A binder at this site on the Xcc1710-like domain-containing protein from Alphaproteobacteria had to accommodate charges of both signs, interspersed with nonpolar side chains across helices, strands and loops.

Target sequence: MDITPHIRESQVVVDGYGDGGFRINGERREGGLIVLETEALSIPAVSMDDLTPAVLQPLVDRADVLDVVIFGTGARMAFLSPEVMELLDRHRIGFDPMDTGAACRSFNVLVTEDRRAAAVLLPV

Starting antibody Fv: VH: QVQLVQSGAEVKKPGASVKVSCKASGYTLTLDAIHWVRQAPGQRLEWMGWIDLNAGMTKYSQKFQGRVTITRDTSASTAYMELSSLRSEDTAVYYCAGEGNGDGSIFILGYWGQGTLVTVSS VL: DIQMTQSPSTLSASVGDRVTITCRASQSIRNLLAWYQQKPGKAPKLLIYDASTLQSGVPSRFSGSGSGTEFTLTISSLQPDDFATYYCQQARRLPTTFGQGTKVEIK

A model of the two together, with the target as the first chain:
Amino acid sequence: MDITPHIRESQVVVDGYGDGGFRINGERREGGLIVLETEALSIPAVSMDDLTPAVLQPLVDRADVLDVVIFGTGARMAFLSPEVMELLDRHRIGFDPMDTGAACRSFNVLVTEDRRAAAVLLPV
Amino acid sequence: QVQLVQSGAEVKKPGASVKVSCKASGYTLTLDAIHWVRQAPGQRLEWMGWIDLNAGMTKYSQKFQGRVTITRDTSASTAYMELSSLRSEDTAVYYCAGEGNGDGSIFILGYWGQGTLVTVSS
Amino acid sequence: DIQMTQSPSTLSASVGDRVTITCRASQSIRNLLAWYQQKPGKAPKLLIYDASTLQSGVPSRFSGSGSGTEFTLTISSLQPDDFATYYCQQARRLPTTFGQGTKVEIK
Repeated sequence: MDITPHIRESQVVVDGYGDGGFRINGERREGGLIVLETEALSIPAVSMDDLTPAVLQPLVDRADVLDVVIFGTGARMAFLSPEVMELLDRHRIGFDPMDTGAACRSFNVLVTEDRRAAAVLLPV
Repeated sequence: QVQLVQSGAEVKKPGASVKVSCKASGYTLTLDAIHWVRQAPGQRLEWMGWIDLNAGMTKYSQKFQGRVTITRDTSASTAYMELSSLRSEDTAVYYCAGEGNGDGSIFILGYWGQGTLVTVSS
Repeated sequence: DIQMTQSPSTLSASVGDRVTITCRASQSIRNLLAWYQQKPGKAPKLLIYDASTLQSGVPSRFSGSGSGTEFTLTISSLQPDDFATYYCQQARRLPTTFGQGTKVEIK
């Protein structure tokens, strides 16, 4: 008998990445995304220069239910801008930047371990 | 075109450690993650853990927690798996496997090393 | 962990036969299932991922279907090169887990 908790049907899983987008729960999505436990939101960002406080409003709206936000910064890890870091700190949102592939894998692991995580994913 | 070449077979005594290497080569190689999977004689494949080659992040199967360490040397395009406190039931072929199939598919094992037999006997 | 169960454990078939292997997951894995072929003394080889997507370089006689908890690998016309053991793998949740295998023997 399998005693592993059943995965919720609405739970987001990143199945793949590349060619300017992602595969989310079997569906192709182009461009950048914010992925949450049960939804994936398209954002108008494809590079670190596009990540502004306004683009990140969905995270601020959910600050009370997020422990950490993983940032997939593209092909290589890049540091967040001071402006973005100040926004996240003001709302007490932890963050961890890494390359986009690592971010996708980290998000999938954290969510299946019932961690309160989101990811901001820039395409590669 | 991706090739994963593993170190040779090893014979170990109970209580020892083994470290298996997995060198990636091939034209236009862009592997992002390496998984380690073992197969005991007559048994199914068993996942041990993975490493993200860019960030160095690892995740291990609970079964091997505390005994397995996966590392990488990016300058040598090589991943390593070390298993300590060996027991006779650790006798198996150990495979490294590259994640993906050319389109970034996560947890899909598209590239496999030739396997390394580790025999644990007294 | 998600349990993967294959059937049959062994089958014998003649060249040209249609062969069907099934794989059942202990909970829904949507379409996140892969099939591998393994010949004696060799590493596994990816055949199919996402339940039905054929890996590049794999002959078109191989196909996969299914979603949720029940999946099928089909070989439409068995060839001598297809003698091997076949494994399914769920890629939905870590630890990723494999079925116990189906050995296909050529009569």

Every structure and binding outcome described here was generated by computational prediction, and none was measured. Numbering is sequential along each chain. Antibody residues are marked heavy or light, and all others belong to the target.

Against the target, the variant with heavy K59R in CDR-H2 and heavy D103L in CDR-H3 was predicted to perform on par with the starting design, which remained the running best. Heavy Arg59 preserved the salt bridge to Glu113. Heavy Leu103 traded a bridge to Arg23 for packing on Asp19 and a backbone hydrogen bond with Tyr17.

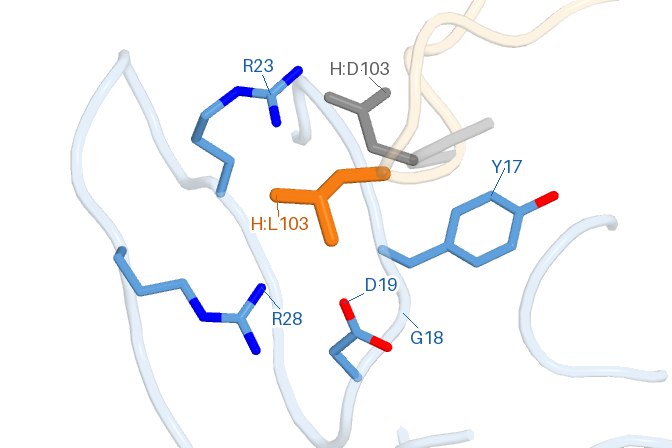
Heavy D103L near Tyr17, Asp19 and Arg23, with the old side chain gray, the new one orange and target residues blue. Each close-up shows one of several predicted models, with close polar atoms joined by dashes; the text counts only contacts that most of the models share.

Under heavy I106D and light R92K, the predicted interface became far weaker, and no reliable binding arrangement emerged. Heavy Ile106 had nestled against Val14 through Tyr17 and Cys104, while light Arg92 in CDR-L3 lay against Ile7 and Val13. Placing a carboxylate in the isoleucine's site, beside Asp15, was plausibly costly.

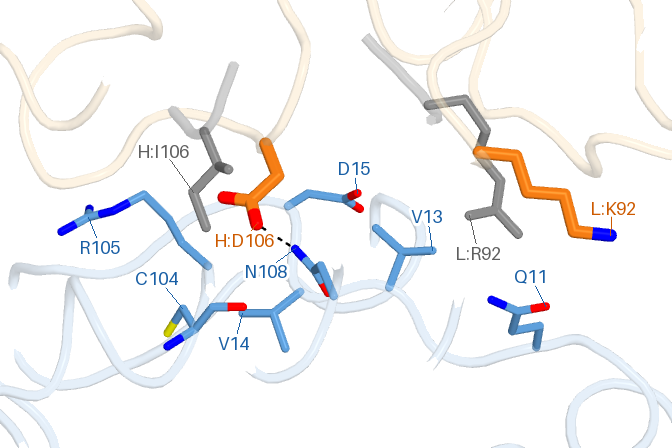
Heavy I106D and light R92K near Val13, Val14, Asp15 and Cys104.

Introducing heavy G104D, heavy S105G and light R93Y lowered predicted affinity. The antibody shifted, and the two heavy positions lost their hydrogen bonds to Tyr17 and Arg23. Light Tyr93 kept contact with Ile7 but lacked the arginine's bonds to the Pro5 and Thr112 backbones.

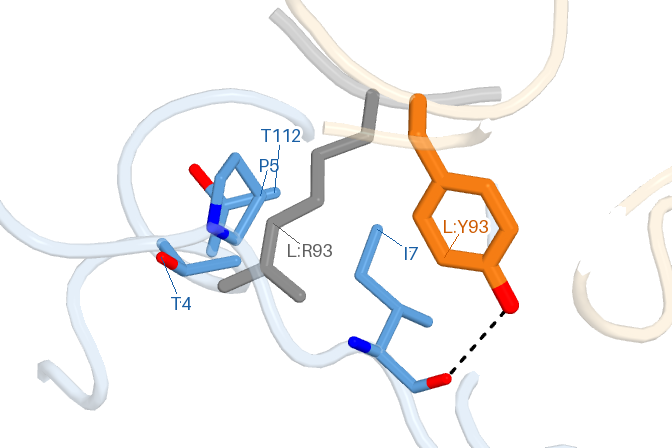
Light R93Y near Thr4, Pro5, Ile7 and Thr112.

The next step, heavy G104S with light R93S, performed about as well as the running best in the model. Both serines only grazed the target, so the Tyr17 bond of heavy Gly104 and the backbone bonds made by light Arg93 appeared dispensable.

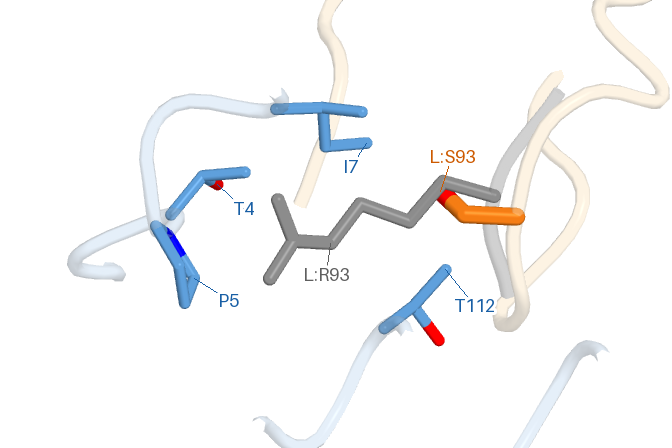
Light R93S near Thr4, Pro5, Ile7 and Thr112.

Under heavy G104A, heavy I106V and light R30K, the modelled interface was neither stronger nor weaker. Heavy Ala104 kept the Tyr17 bond. Heavy Val106 no longer reached Val14 or Cys104, but retained the backbone bond to Asp15 and touched Arg105. In CDR-L1, light Lys30 reproduced the arginine's hydrogen bonds to Glu9, Gln11 and Asn25. These changes were not retained.

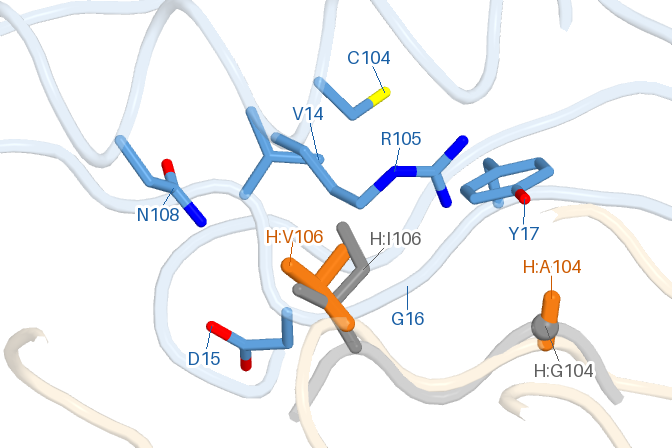
Heavy I106V and G104A near Val14, Asp15, Tyr17 and Arg105.

Introducing heavy E99N and light R30G reduced predicted affinity. Heavy Glu99 lost its salt bridge to Arg105, light Gly30 offered no side chain for hydrogen bonding, and the antibody moved. Heavy Asp32 paired with Arg105 instead, evidently without making up the loss.

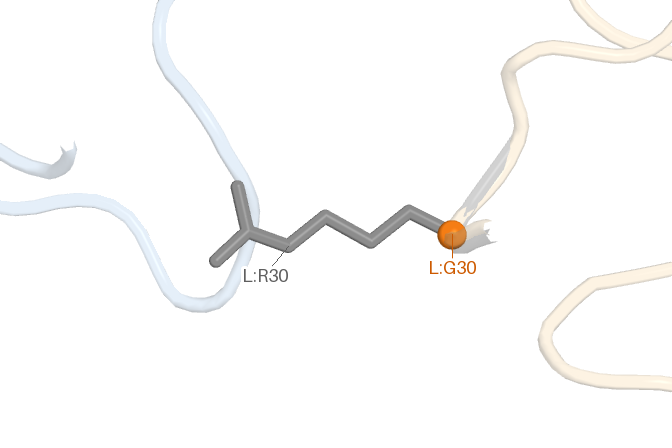
Light R30G, with the old binder laid onto the new pose and no target residue near enough to draw.

The variant with heavy D32E in CDR-H1 and light R93Q was predicted to outperform the running best and replaced it. One carbon longer than aspartate, heavy Glu32 kept the Tyr17 hydrogen bond, packed against that residue and formed a salt bridge with Arg105, despite approaching Asp99. Light Gln93 retained only the Ile7 contact. The glutamate's reach was the likelier benefit, although the changes were not separated.

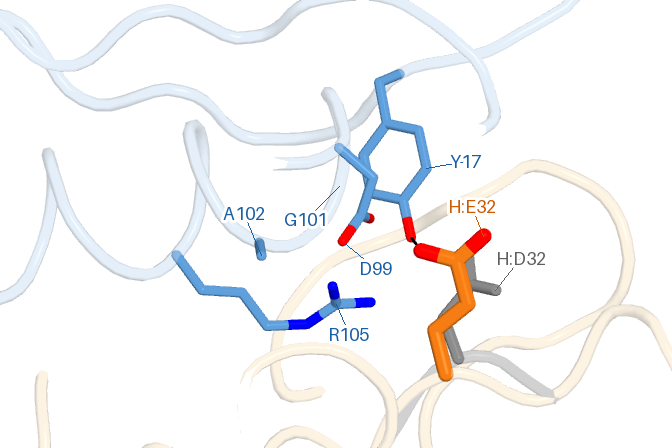
Heavy D32E near Tyr17, Asp99 and Arg105.

Under heavy E99L and light R92M, the computed interface weakened greatly. Heavy Leu99 could not pair with Arg105 and scarcely touched it, while light Met92 left Ile7 and only brushed Val13. Together with the heavy E99N result, this suggested a need for negative charge at heavy position 99.

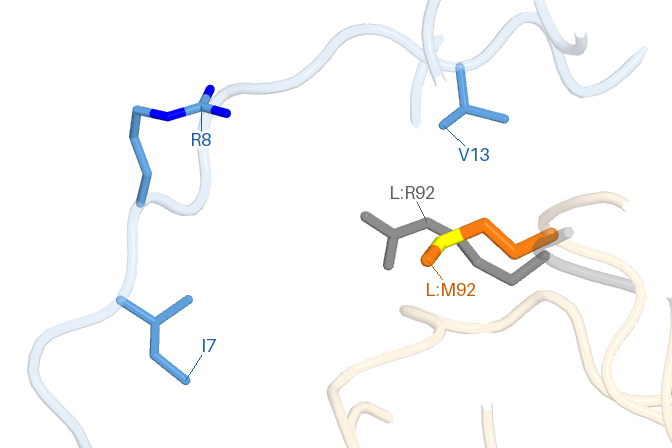
Light R92M near Ile7, Arg8 and Val13.

Introducing heavy E32W and light L32F lowered predicted affinity. The tryptophan made no lasting contact, forfeiting the glutamate's interactions with Tyr17 and Arg105. Light Phe32 added Val13 to the leucine's contact with Asp15, apparently too little to compensate.

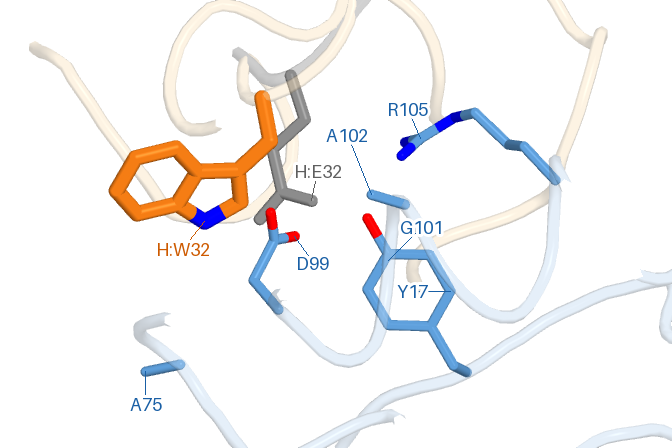
Heavy E32W near Tyr17, Asp99 and Arg105.

Against the target, the heavy E32D and heavy I106L variant was predicted to perform far worse than the running best. The shorter acid kept its Tyr17 bond but lost Arg105. Heavy Leu106 kept all of the isoleucine's partners, so the contacts did not fully explain the size of the decline.

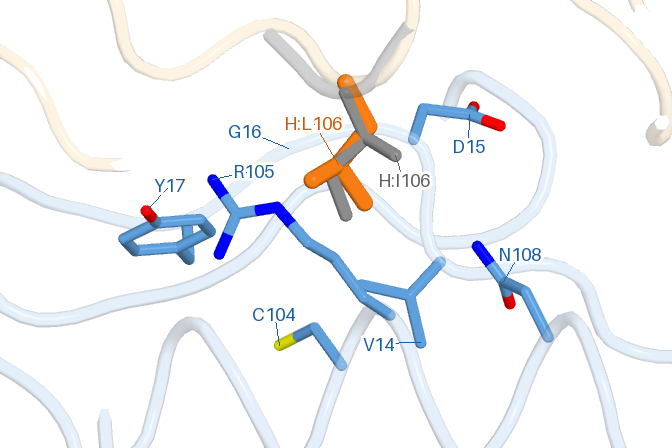
Heavy I106L near Val14, Asp15, Tyr17 and Cys104.

Under heavy I108T and light R92L, the predicted interface strengthened, and both changes were carried forward. Heavy position 108 made no steady contact before or after. Light Leu92 met the same nonpolar pair as the arginine, Ile7 and Val13, which suited its hydrocarbon side chain. Heavy Phe107 gained contact with Arg105 while two other CDR-H3 interactions were lost, leaving the source of the gain unclear.

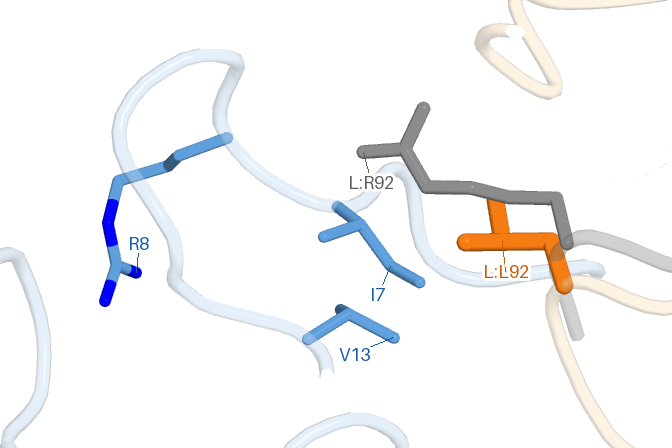
Light R92L near Ile7, Arg8 and Val13.

Introducing heavy D52F in CDR-H2 and light R30F sharply lowered predicted affinity. Heavy Asp52 had packed on Ala102 and bridged to Arg105; the phenylalanine hardly engaged either, and the heavy Glu32 bridge also disappeared. Light Phe30 rested on Gln11 and Val13 but could not replace the arginine's hydrogen bonds.

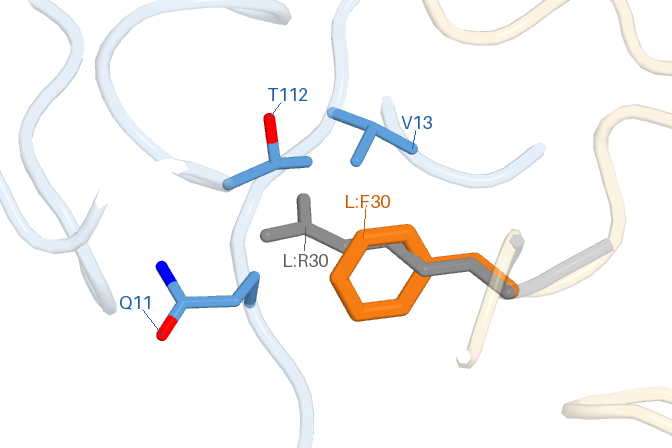
Light R30F near Gln11, Val13 and Thr112, with the old binder laid onto the new pose.

The variant carrying heavy N101S, heavy I106F and light Q93R fell behind the running best in the model. Heavy position 101 stayed at the fringe of Tyr17, and light Arg93 recovered its bonds to Pro5 and Thr112. Heavy Phe106 kept the isoleucine's packing partners but lost the Asp15 backbone bond, perhaps because the ring was too bulky.

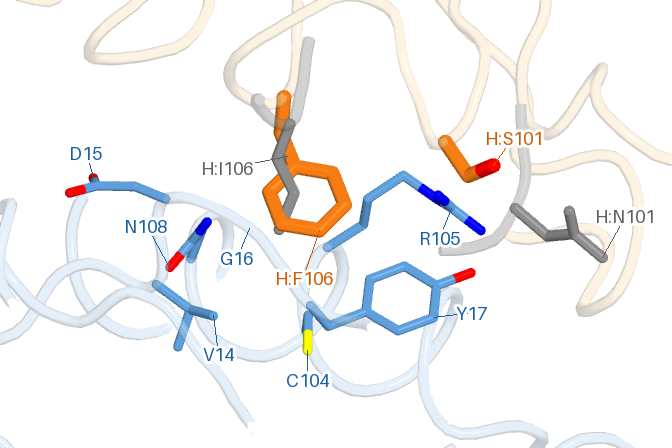
Heavy I106F and N101S near Val14, Asp15, Tyr17 and Arg105.

Under heavy I106L and light L32Y, the modelled interface became weaker. Light Tyr32 gained packing on Val13 and a hydrogen bond to Asp15, while heavy Leu106 lost Val14 and Gly16. Both leucine variants had now declined whereas the valine variant had held level, hinting that branching next to the backbone mattered.

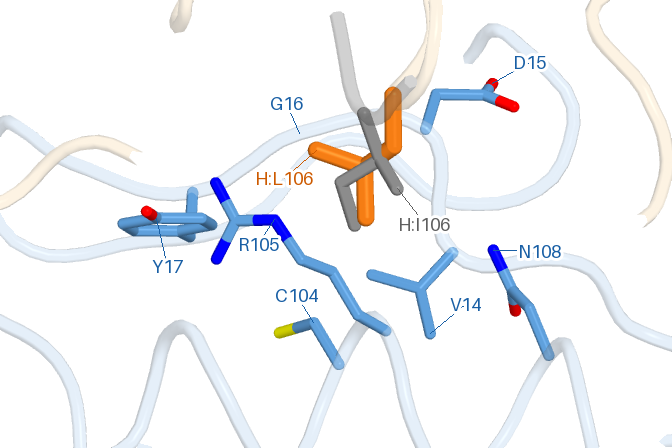
Heavy I106L near Val14, Asp15, Gly16 and Tyr17.

Introducing heavy D52E, heavy N101S and light L92R raised predicted affinity, giving a new running best. Heavy Glu52 kept Ala102 and packed along Arg105, although both it and heavy Glu32 lost their salt bridges there. Heavy Ser101 remained peripheral. The restored light Arg92 kept Val13 and exchanged Ile7 for a hydrogen bond to Gln11. Nearby, heavy Trp50 gained Val109 and heavy Asn54 bonded to Asp99, so the benefit may have been distributed.

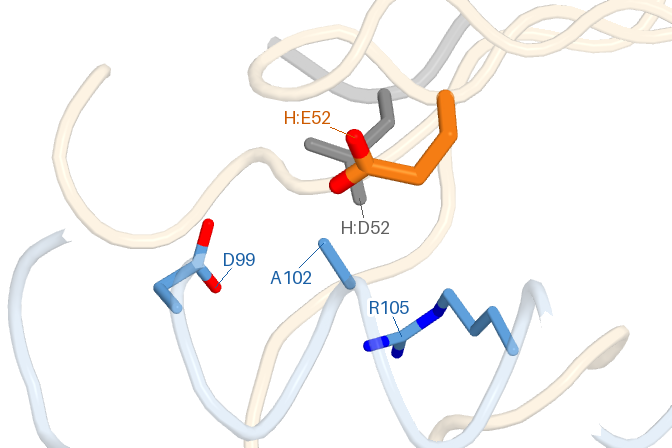
Heavy D52E near Asp99, Ala102 and Arg105.

The variant with heavy N54S, heavy S101G and light L32E was predicted to perform worse than the running best. Heavy Ser54 kept the Asp99 hydrogen bond but lost the packing, and heavy Gly101 lost a marginal contact with Tyr17. Light Glu32 placed a negative charge against Asp15, a likely source of repulsion.

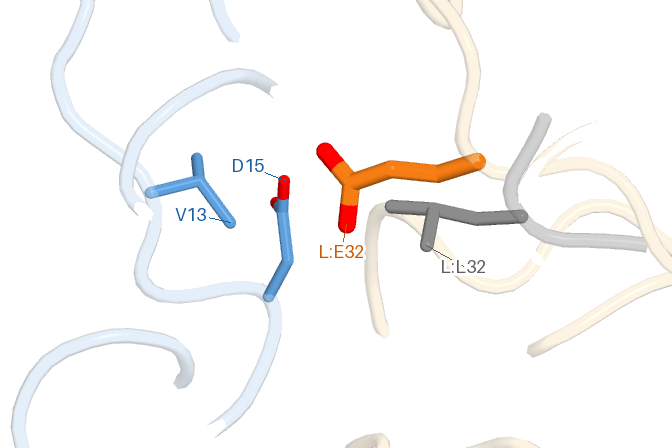
Light L32E near Val13 and Asp15.

Under heavy E52F, light R30W and light R92T, the predicted interface became much weaker. Heavy Phe52 still touched Ala102 and Arg105 but offered no opposing charge. Light Trp30 packed on Val13 and Asn25 without the salt bridge that the arginine had by then formed with Asp15. Light Thr92 lost the Gln11 bond and scarcely reached Val13.

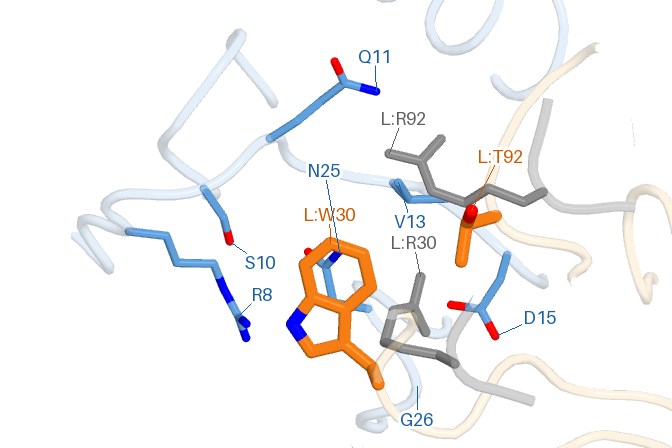
Light R30W and R92T near Gln11, Val13, Asp15 and Asn25.

The best design overall carried heavy D32E, D52E, N101S and I108T and light R93Q, with light position 92 back at arginine. It was predicted to bind far better than the starting design, through a confidently modelled interface.

Final sequence: VH: QVQLVQSGAEVKKPGASVKVSCKASGYTLTLEAIHWVRQAPGQRLEWMGWIELNAGMTKYSQKFQGRVTITRDTSASTAYMELSSLRSEDTAVYYCAGEGSGDGSIFTLGYWGQGTLVTVSS VL: DIQMTQSPSTLSASVGDRVTITCRASQSIRNLLAWYQQKPGKAPKLLIYDASTLQSGVPSRFSGSGSGTEFTLTISSLQPDDFATYYCQQARQLPTTFGQGTKVEIK

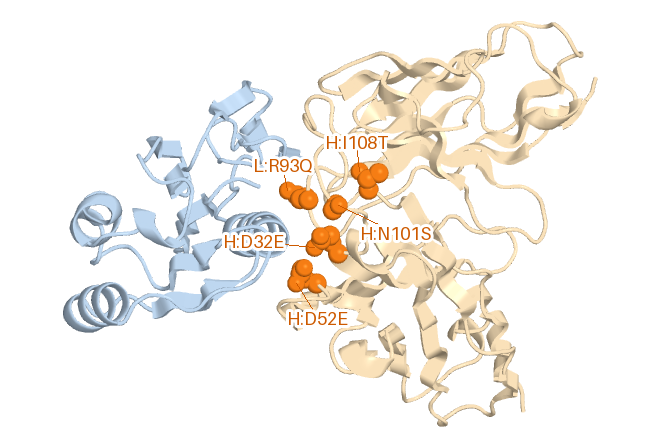
The final complex, with the target pale blue, the binder pale orange and side chains differing from the start as orange spheres.

Because changes were always combined, preferences at single positions remained inferences. The predictions favored acids around Arg105: glutamate at heavy positions 32, 52 and 99, with heavy Glu99 supplying the salt bridge and heavy Trp50 packing alongside. They favored a compact, beta-branched nonpolar residue at heavy 106, against Val14 and Tyr17. The light chain was best served by a positive side chain at 30, near Asp15 and Asn25, leucine at 32, and arginine or leucine at 92, over Val13. Salt bridges from heavy Lys59 to Glu113 and light Asp50 to Arg23 completed the interface.

The predictions disfavored neutral replacements for the acids facing Arg105, new acids beside Asp15, and aromatic rings at heavy 32, 52 and 106 or light 30 and 32.